Q: What is the target?

A: It is bacterial ClpS, the adapter protein of the ATP-dependent Clp protease.

Q: Where is the site, and what are the starting sequences?

Target: MTGGALTRPAEEVEVLEQHVTGTDLPAKVILYNDDWHTFEEVIVQLMKATGCSRERAEALTWEVHTRGKAAVYEGTLAECLRVSSVLEEIALHTQIEC

Starting 90-residue minibinder: SEEEAERARLRAIFKGKKALLALIAKLIEVKNADDIDEDELEKLVKDFRKAADDLIDFVLENEDDEATISRTLQWIELANFFVDALLRAQ

In silico complex, binder last:
């Protein structure tokens, strides 16, 4: 599946995802479970950060809850730095794996 | 409360990361220009390194949670690594 179908407004995503040769480093964002966010808070923030559908965000939120963590985004390092920072805006705990 | 203080620290960390991402976006724009403005590039790199160092200092001085410290320092290390890769490109 292409990332374009689930991305943020095109202008913002295009600037951060502009290709500079040698900088398309693959990475992923891991989201960890906590006991103080509601499911709705996590779902909304996942949609904001990754641009995914609500159904996808619900599935990811359930996976984080049941397995303790989940890979919620896979893309370039630049994208993952952005996604991680947006998730952490509401104090969710994330980590980037390269 | 301690919970409110930790939320404030996490929000401050987020604002620092947002500032670093804004500088990265500007660096990408400069590197993609037809004529690279080397003076602008040098200034943005210096601004980025300063802001990254300031965020490191903030975390080490204000945050007590070792996991949060470790994840934030890793995020900054990866951001610095990206800037290094960007500078080597072309």
């Amino acid at each position: 599946m292409t990332g374009g179908a689930l991305t943020r407004p095109a202008e913002e995503v295009e600037v951060l995802e502009q290709h500079v040769t040698g900088t398309d480093l693959p990475a992923k964002v891991i989201l960890y479970n906590d006991d103080w966010h509601t499911f709705e808070e996590v779902i909304v923030q996942l949609m904001k950060a990754t641009g995914c559908s609500r159904e996808r965000a619900e599935a990811l939120t359930w996976e984080v809850h049941t397995r303790g963590k989940a890979a919620v985004y896979e893309g370039t390092l630049a994208e993952c730095l952005r996604v991680s920072s947006v998730l952490e805006e509401i104090a969710l705990h994330t980590q980037i794996e390269c | 409360s301690e919970e409110e203080a930790e939320r404030a620290r996490l929000r401050a960390i987020f604002k620092g990361k947002k500032a670093l991402l804004a500088l990265i976006a500007k660096l990408i724009e400069v590197k993609n220009a037809d004529d690279i403005d080397e003076d602008e590039l040098e200034k943005l790199v210096k601004d980025f390194r300063k802001a990254a160092d300031d965020l490191i200092d903030f975390v080490l001085e204000n945050e007590d949670d070792e996991a949060t410290i470790s994840r934030t320092l890793q995020w900054i290390e990866l951001a610095n690594f990206f800037v290094d890769a960007l500078l080597r490109a072309q």

A: The binder's first and third helices meet the target helix running from Leu77 to Glu89, the strand around Gln95 and the loop around Thr23. Nothing here is measured in a lab: the structures are computed, and each effect is judged by how a prediction rates the interface.

Q: What does Leu78Ile/Phe81Trp do in the binder's third helix?

A: It brings a large predicted loss, so the starting design remains the incumbent, the best so far. Ile78 keeps the target's Leu77 and Ile96 but trades Cys98 for Leu81. Trp81 still meets target Leu25 and adds Leu77. Branching near the backbone or a bulkier ring may fit poorly, but the contacts don't single out either substitution.

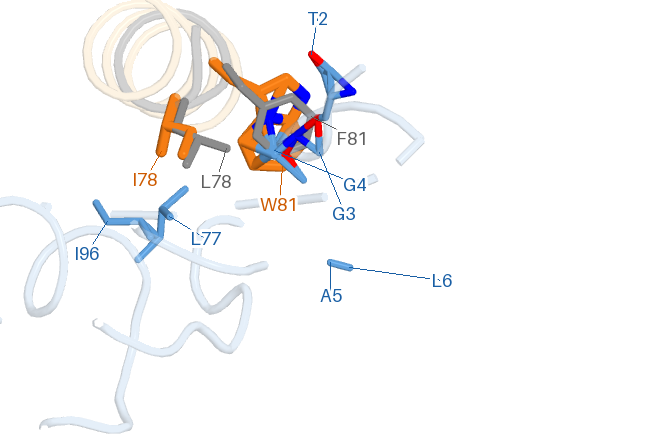
Leu78Ile/Phe81Trp near target Leu77 and Ile96, with old side chains gray, new ones orange and target residues blue. The close-ups each come from a single predicted structure, whose polar contacts are dashed; only those that persist from model to model count as bonds in the text.

Q: And Ala25Ile/Gln74Asn?

A: The variant ranks about level and is set aside. In the first helix, Ile25 rests against the target's Glu12, Val15 and Leu16, where alanine made little contact. In the third, the shorter Asn74 loses glutamine's hydrogen bonds to target Gln95 and the Ile96 backbone. The effects may cancel, or both may be minor.

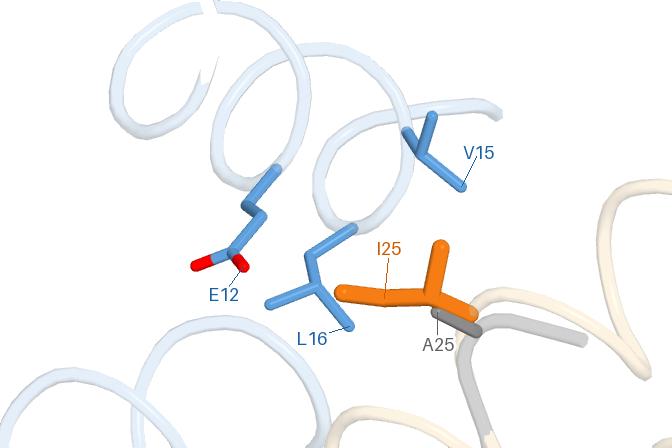
Ala25Ile beside target Glu12, Val15 and Leu16.

Q: What about Phe14Arg/Ala25Ile, both in the first helix?

A: The prediction hardly moves, and the incumbent stays. Phe14 lies across the target's Ser85 and Glu89, whereas Arg14 keeps only Glu89, which also gains a salt bridge from binder Lys18. Ile25 makes the same contacts as before, again with no net benefit.

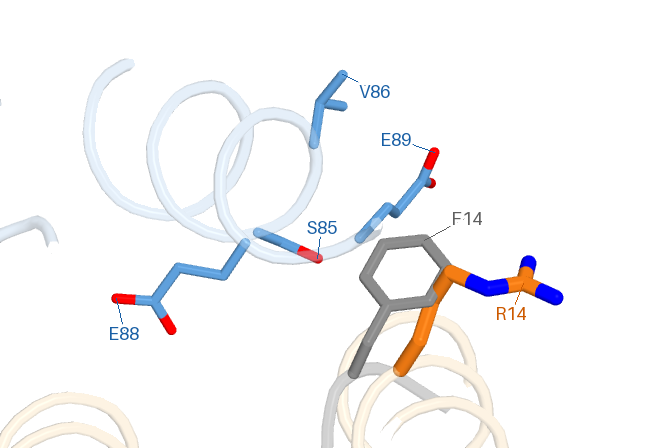
Phe14Arg with target Ser85, Val86, Glu88 and Glu89.

Q: How does Lys17Arg fare?

A: It ranks higher and becomes the incumbent. Arginine keeps this first-helix position's salt bridge to target Glu88 and also lies against Ser85 and Glu88. Its broad, flat guanidinium group probably covers this polar surface better than lysine's amine. Binder Arg71 now pairs with Glu88 too, although Gln74 loses its bond to the target's Ile96 backbone and Leu78 leaves Cys98.

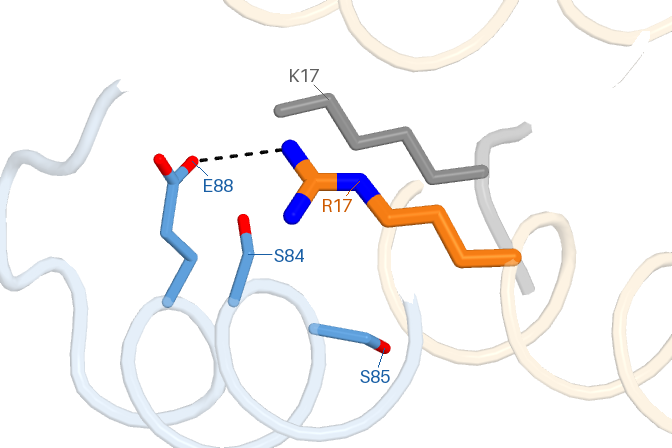
Lys17Arg with target Ser84, Ser85 and Glu88.

Q: What follows from Ile24Phe/Asn32Thr?

A: A large predicted loss, and both are dropped. The binder shifts on the target, with Phe24 meeting Leu81 where isoleucine met Leu16, and Thr32 lacking asparagine's hydrogen bond to Gln18. Other first-helix contacts with target Val15 and Leu16 vanish. The larger ring may force the move, but it isn't tested alone.

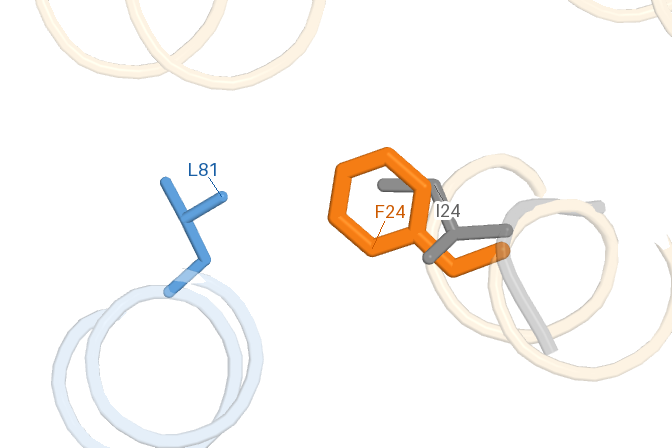
Ile24Phe near target Leu81, with the old binder laid onto the new pose.

Q: What does Leu21Asn do in the middle of that helix?

A: It leaves the ranking essentially unchanged and isn't kept. Leucine touches the target's Leu16, Leu81 and Arg82. Asparagine retains Arg82 and hydrogen bonds to the Leu81 backbone, perhaps compensating for lost nonpolar contact. The binder's Ile24, Ala25 and Ile28 also let go of target Val15 and Leu16, suggesting that this patch contributes little.

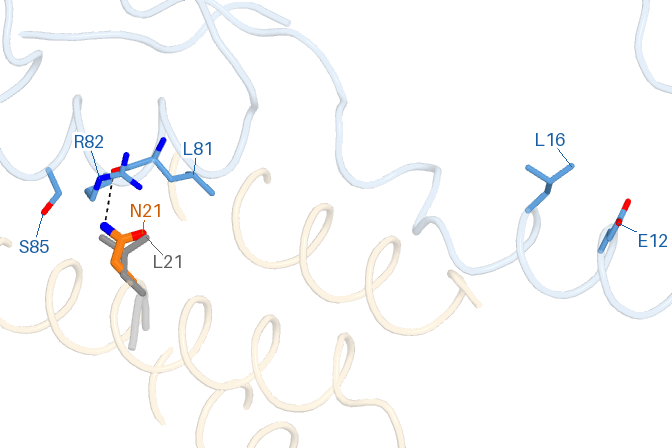
Leu21Asn among target Leu16, Leu81, Arg82 and Ser85.

Q: And Arg71Leu/Leu86Ile, at opposite ends of the third helix?

A: This variant ranks far lower, leaving the incumbent in place. Leu71 sits against the target's His93, Thr94 and Gln95 but cannot make arginine's salt bridge to Glu88. Ile86 only grazes target Thr23, where leucine nestled against both Val20 and Thr23. Either weakened end could be responsible.

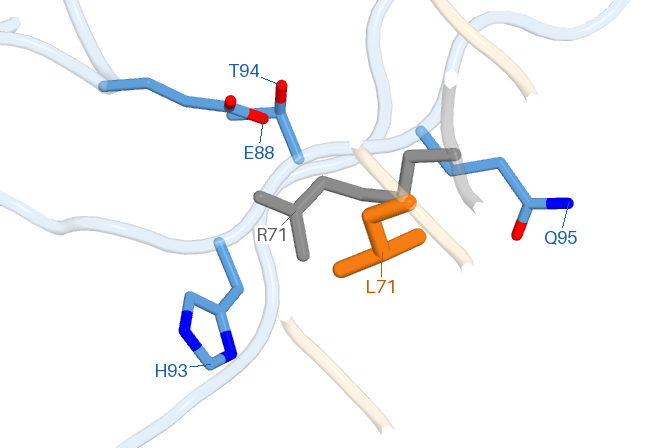
Arg71Leu with target Glu88, His93, Thr94 and Gln95.

Q: What comes of Leu10Ala/Ala22Asp in the first helix?

A: A predicted gain, and both join Arg17 in the new incumbent. Ala10 settles against target Ala91, which leucine only brushed, and the binder's Glu3, Glu6 and Arg7 now reach target Trp36. Asp22 has no lasting partner, where alanine skimmed target Glu12, and contacts with target Val15 and Leu16 fade. A smaller residue at 10 plausibly lets the helix lie closer, though the credit belongs to the pair.

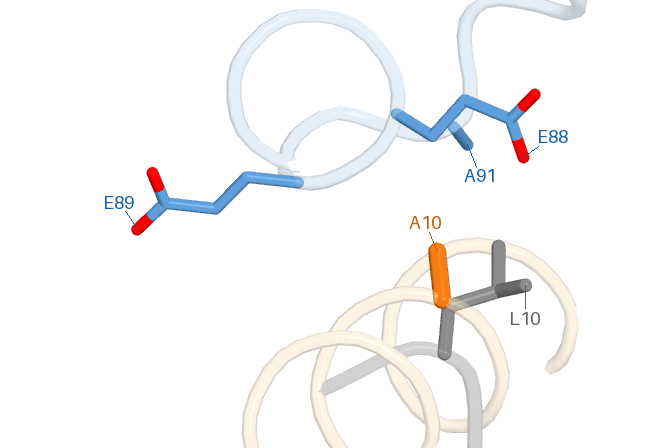
Leu10Ala near target Glu88, Glu89 and Ala91.

Q: What about Ala89Asn, in the binder's tail?

A: It makes no appreciable difference and is left out. Alanine lightly touches the target's Val20, Thr21 and Thr23, and asparagine just Thr23, with no hydrogen bond for its amide.

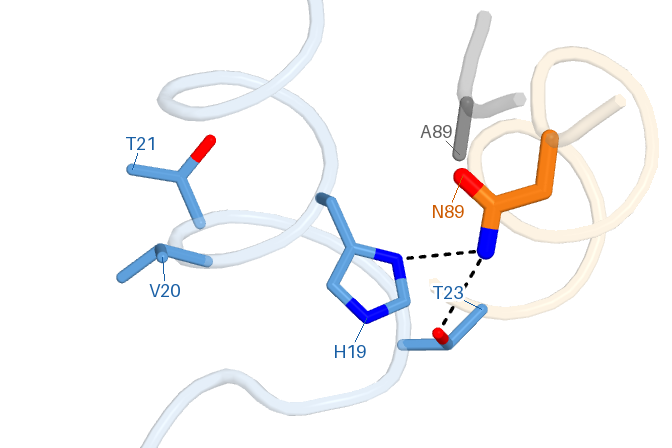
Ala89Asn near target His19, Val20, Thr21 and Thr23.

Q: How does Ala10Lys/Arg71Gln compare?

A: It falls far below the incumbent and is discarded. Lys10 scarcely meets target Ala91, and the binder's Glu3, Glu6 and Arg7 all lose Trp36, consistent with a long side chain propping the helix away. Gln71 keeps arginine's hydrogen bond to the target's Thr94 backbone but exchanges His93 for Glu88, so it may share the blame.

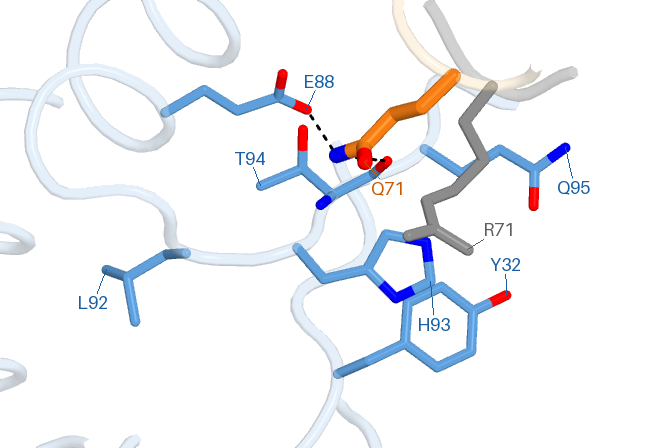
Arg71Gln with target Glu88, His93, Thr94 and Gln95.

Q: And Asn32Gln, at the end of the first helix?

A: The ranking holds steady, as does the incumbent. Asn32 by now only skims the target's His19 and Val20, and the longer glutamine finds no regular partner, so little seems at stake.

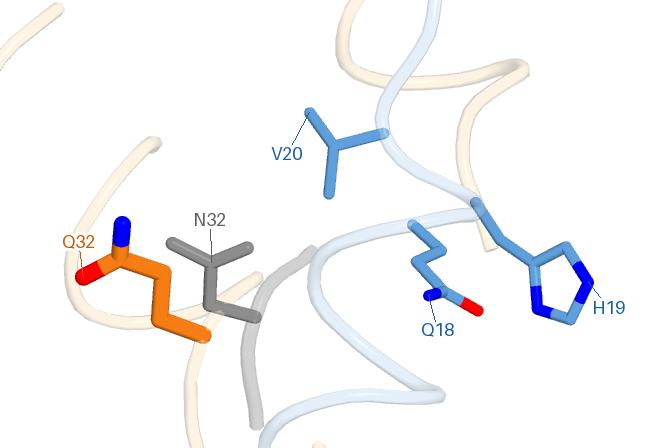
Asn32Gln near target Gln18, His19 and Val20.

Q: What does Glu6Gln/Gln90Asn change?

A: Very little in the prediction, so neither is adopted. Gln6 leans on target Trp36 as glutamate did, suggesting that the charge is dispensable. The binder's last residue stays peripheral, brushing target His19 instead of Val20 and Thr21.

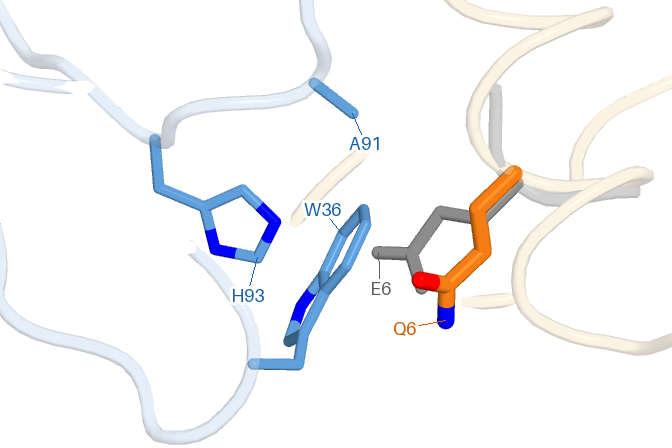
Glu6Gln with target Trp36, Ala91 and His93.

Q: What happens with Glu3Tyr, near the binder's N-terminus?

A: It ranks alongside the incumbent without replacing it. Tyrosine takes over glutamate's contact with target Trp36. Binder Arg7 gains a hydrogen bond to target His37 while Glu6 leaves Trp36, so contacts appear to be redistributed.

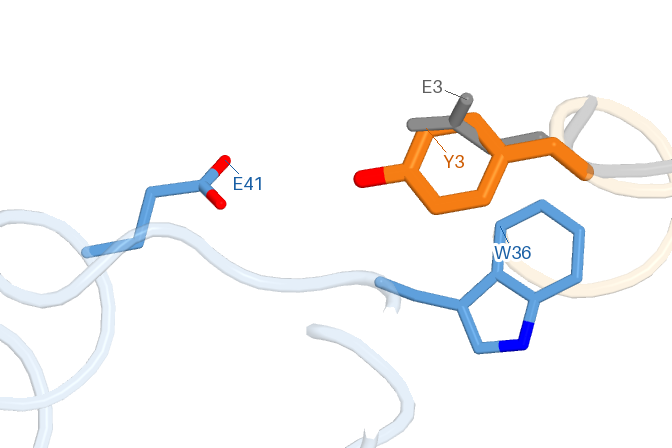
Glu3Tyr near target Trp36 and Glu41.

Q: And Arg7Leu, one turn along?

A: Neither a gain nor a loss is predicted, and arginine stays. Leucine swaps the target's Trp36 for the nonpolar Ile90, while binder Glu6 picks up target Ala91 and a hydrogen bond to His93. The two arrangements seem comparable.

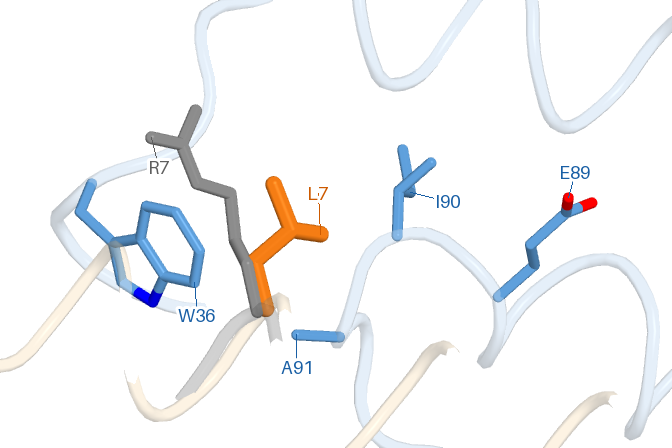
Arg7Leu among target Trp36, Glu89, Ile90 and Ala91.

Q: How does Glu3Arg do?

A: It comes out about even and isn't carried forward. Arginine keeps target Trp36 and adds a salt bridge to Asp35. An ion pair at the rim may be worth little because water competes for both charges.

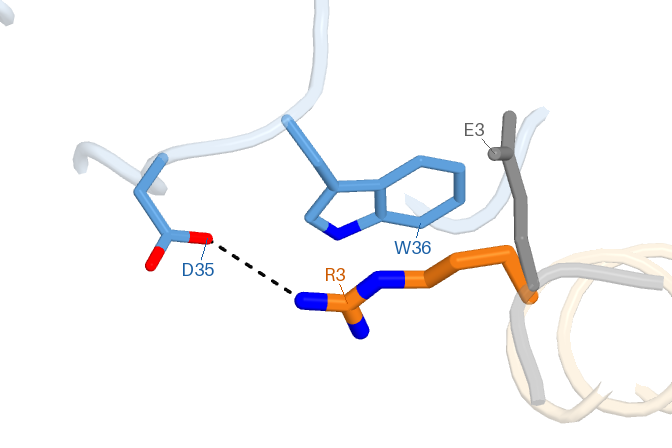
Glu3Arg with target Asp35 and Trp36.

Q: What about Lys31Ile, late in the first helix?

A: The incumbent stands, with no real predicted change. Isoleucine rests on target Val20, which lysine hardly reached, and binder Ile28 gains target Gln18. The contacts don't explain why this closer fit brings no benefit.

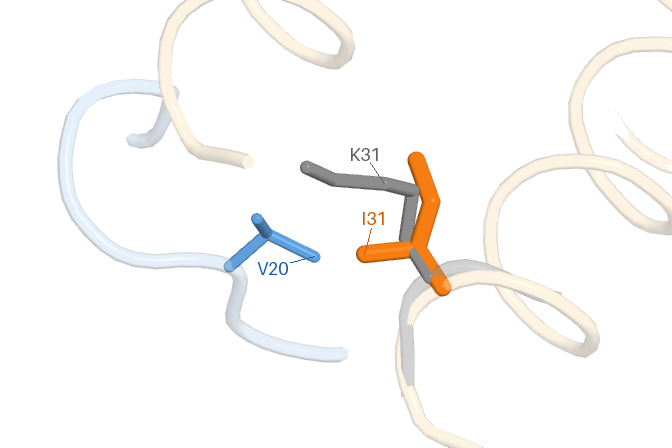
Lys31Ile beside target Val20.

Q: Which design is best overall?

A: The one carrying Leu10Ala/Lys17Arg/Ala22Asp. It ranks far higher than the start, and its interface is predicted with confidence.

Final sequence: SEEEAERARARAIFKGRKALLDLIAKLIEVKNADDIDEDELEKLVKDFRKAADDLIDFVLENEDDEATISRTLQWIELANFFVDALLRAQ

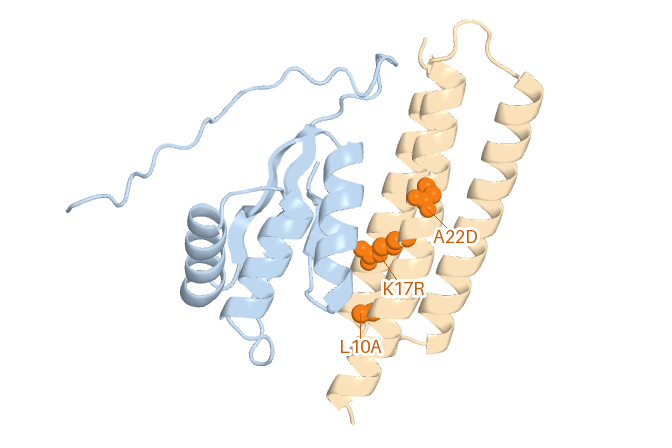
The final complex, with the target pale blue, the binder pale orange and side chains that differ from the start as orange spheres.

Q: What does this target want from a binder?

A: On the first helix, the predictions favor arginine at 17 against target Glu88, the only gain traced to a single substitution. They also favor a small residue at 10 facing target Ala91, seen together with Asp22, with the helix's start reaching Trp36. Binder Arg11 and Phe14 meet target Glu89.

On the third helix, they favor keeping Arg71, which hydrogen bonds to target His93 and the Thr94 backbone. Beyond it, the binder's hydrophobic Trp75, Leu78, Ala79, Phe81, Phe82 and Leu86 cover the target's Leu77, Ala78, Leu81, Val20, Thr23 and Leu25, though several are never varied.

The combinations to avoid are those that replace Arg71 while lengthening residue 10 or putting isoleucine at 86, along with Leu78Ile/Phe81Trp and Ile24Phe/Asn32Thr. Binder positions 3, 6, 7, 21, 31, 89 and 90 tolerate the substitutions tried, but extra contacts there bring no predicted gain.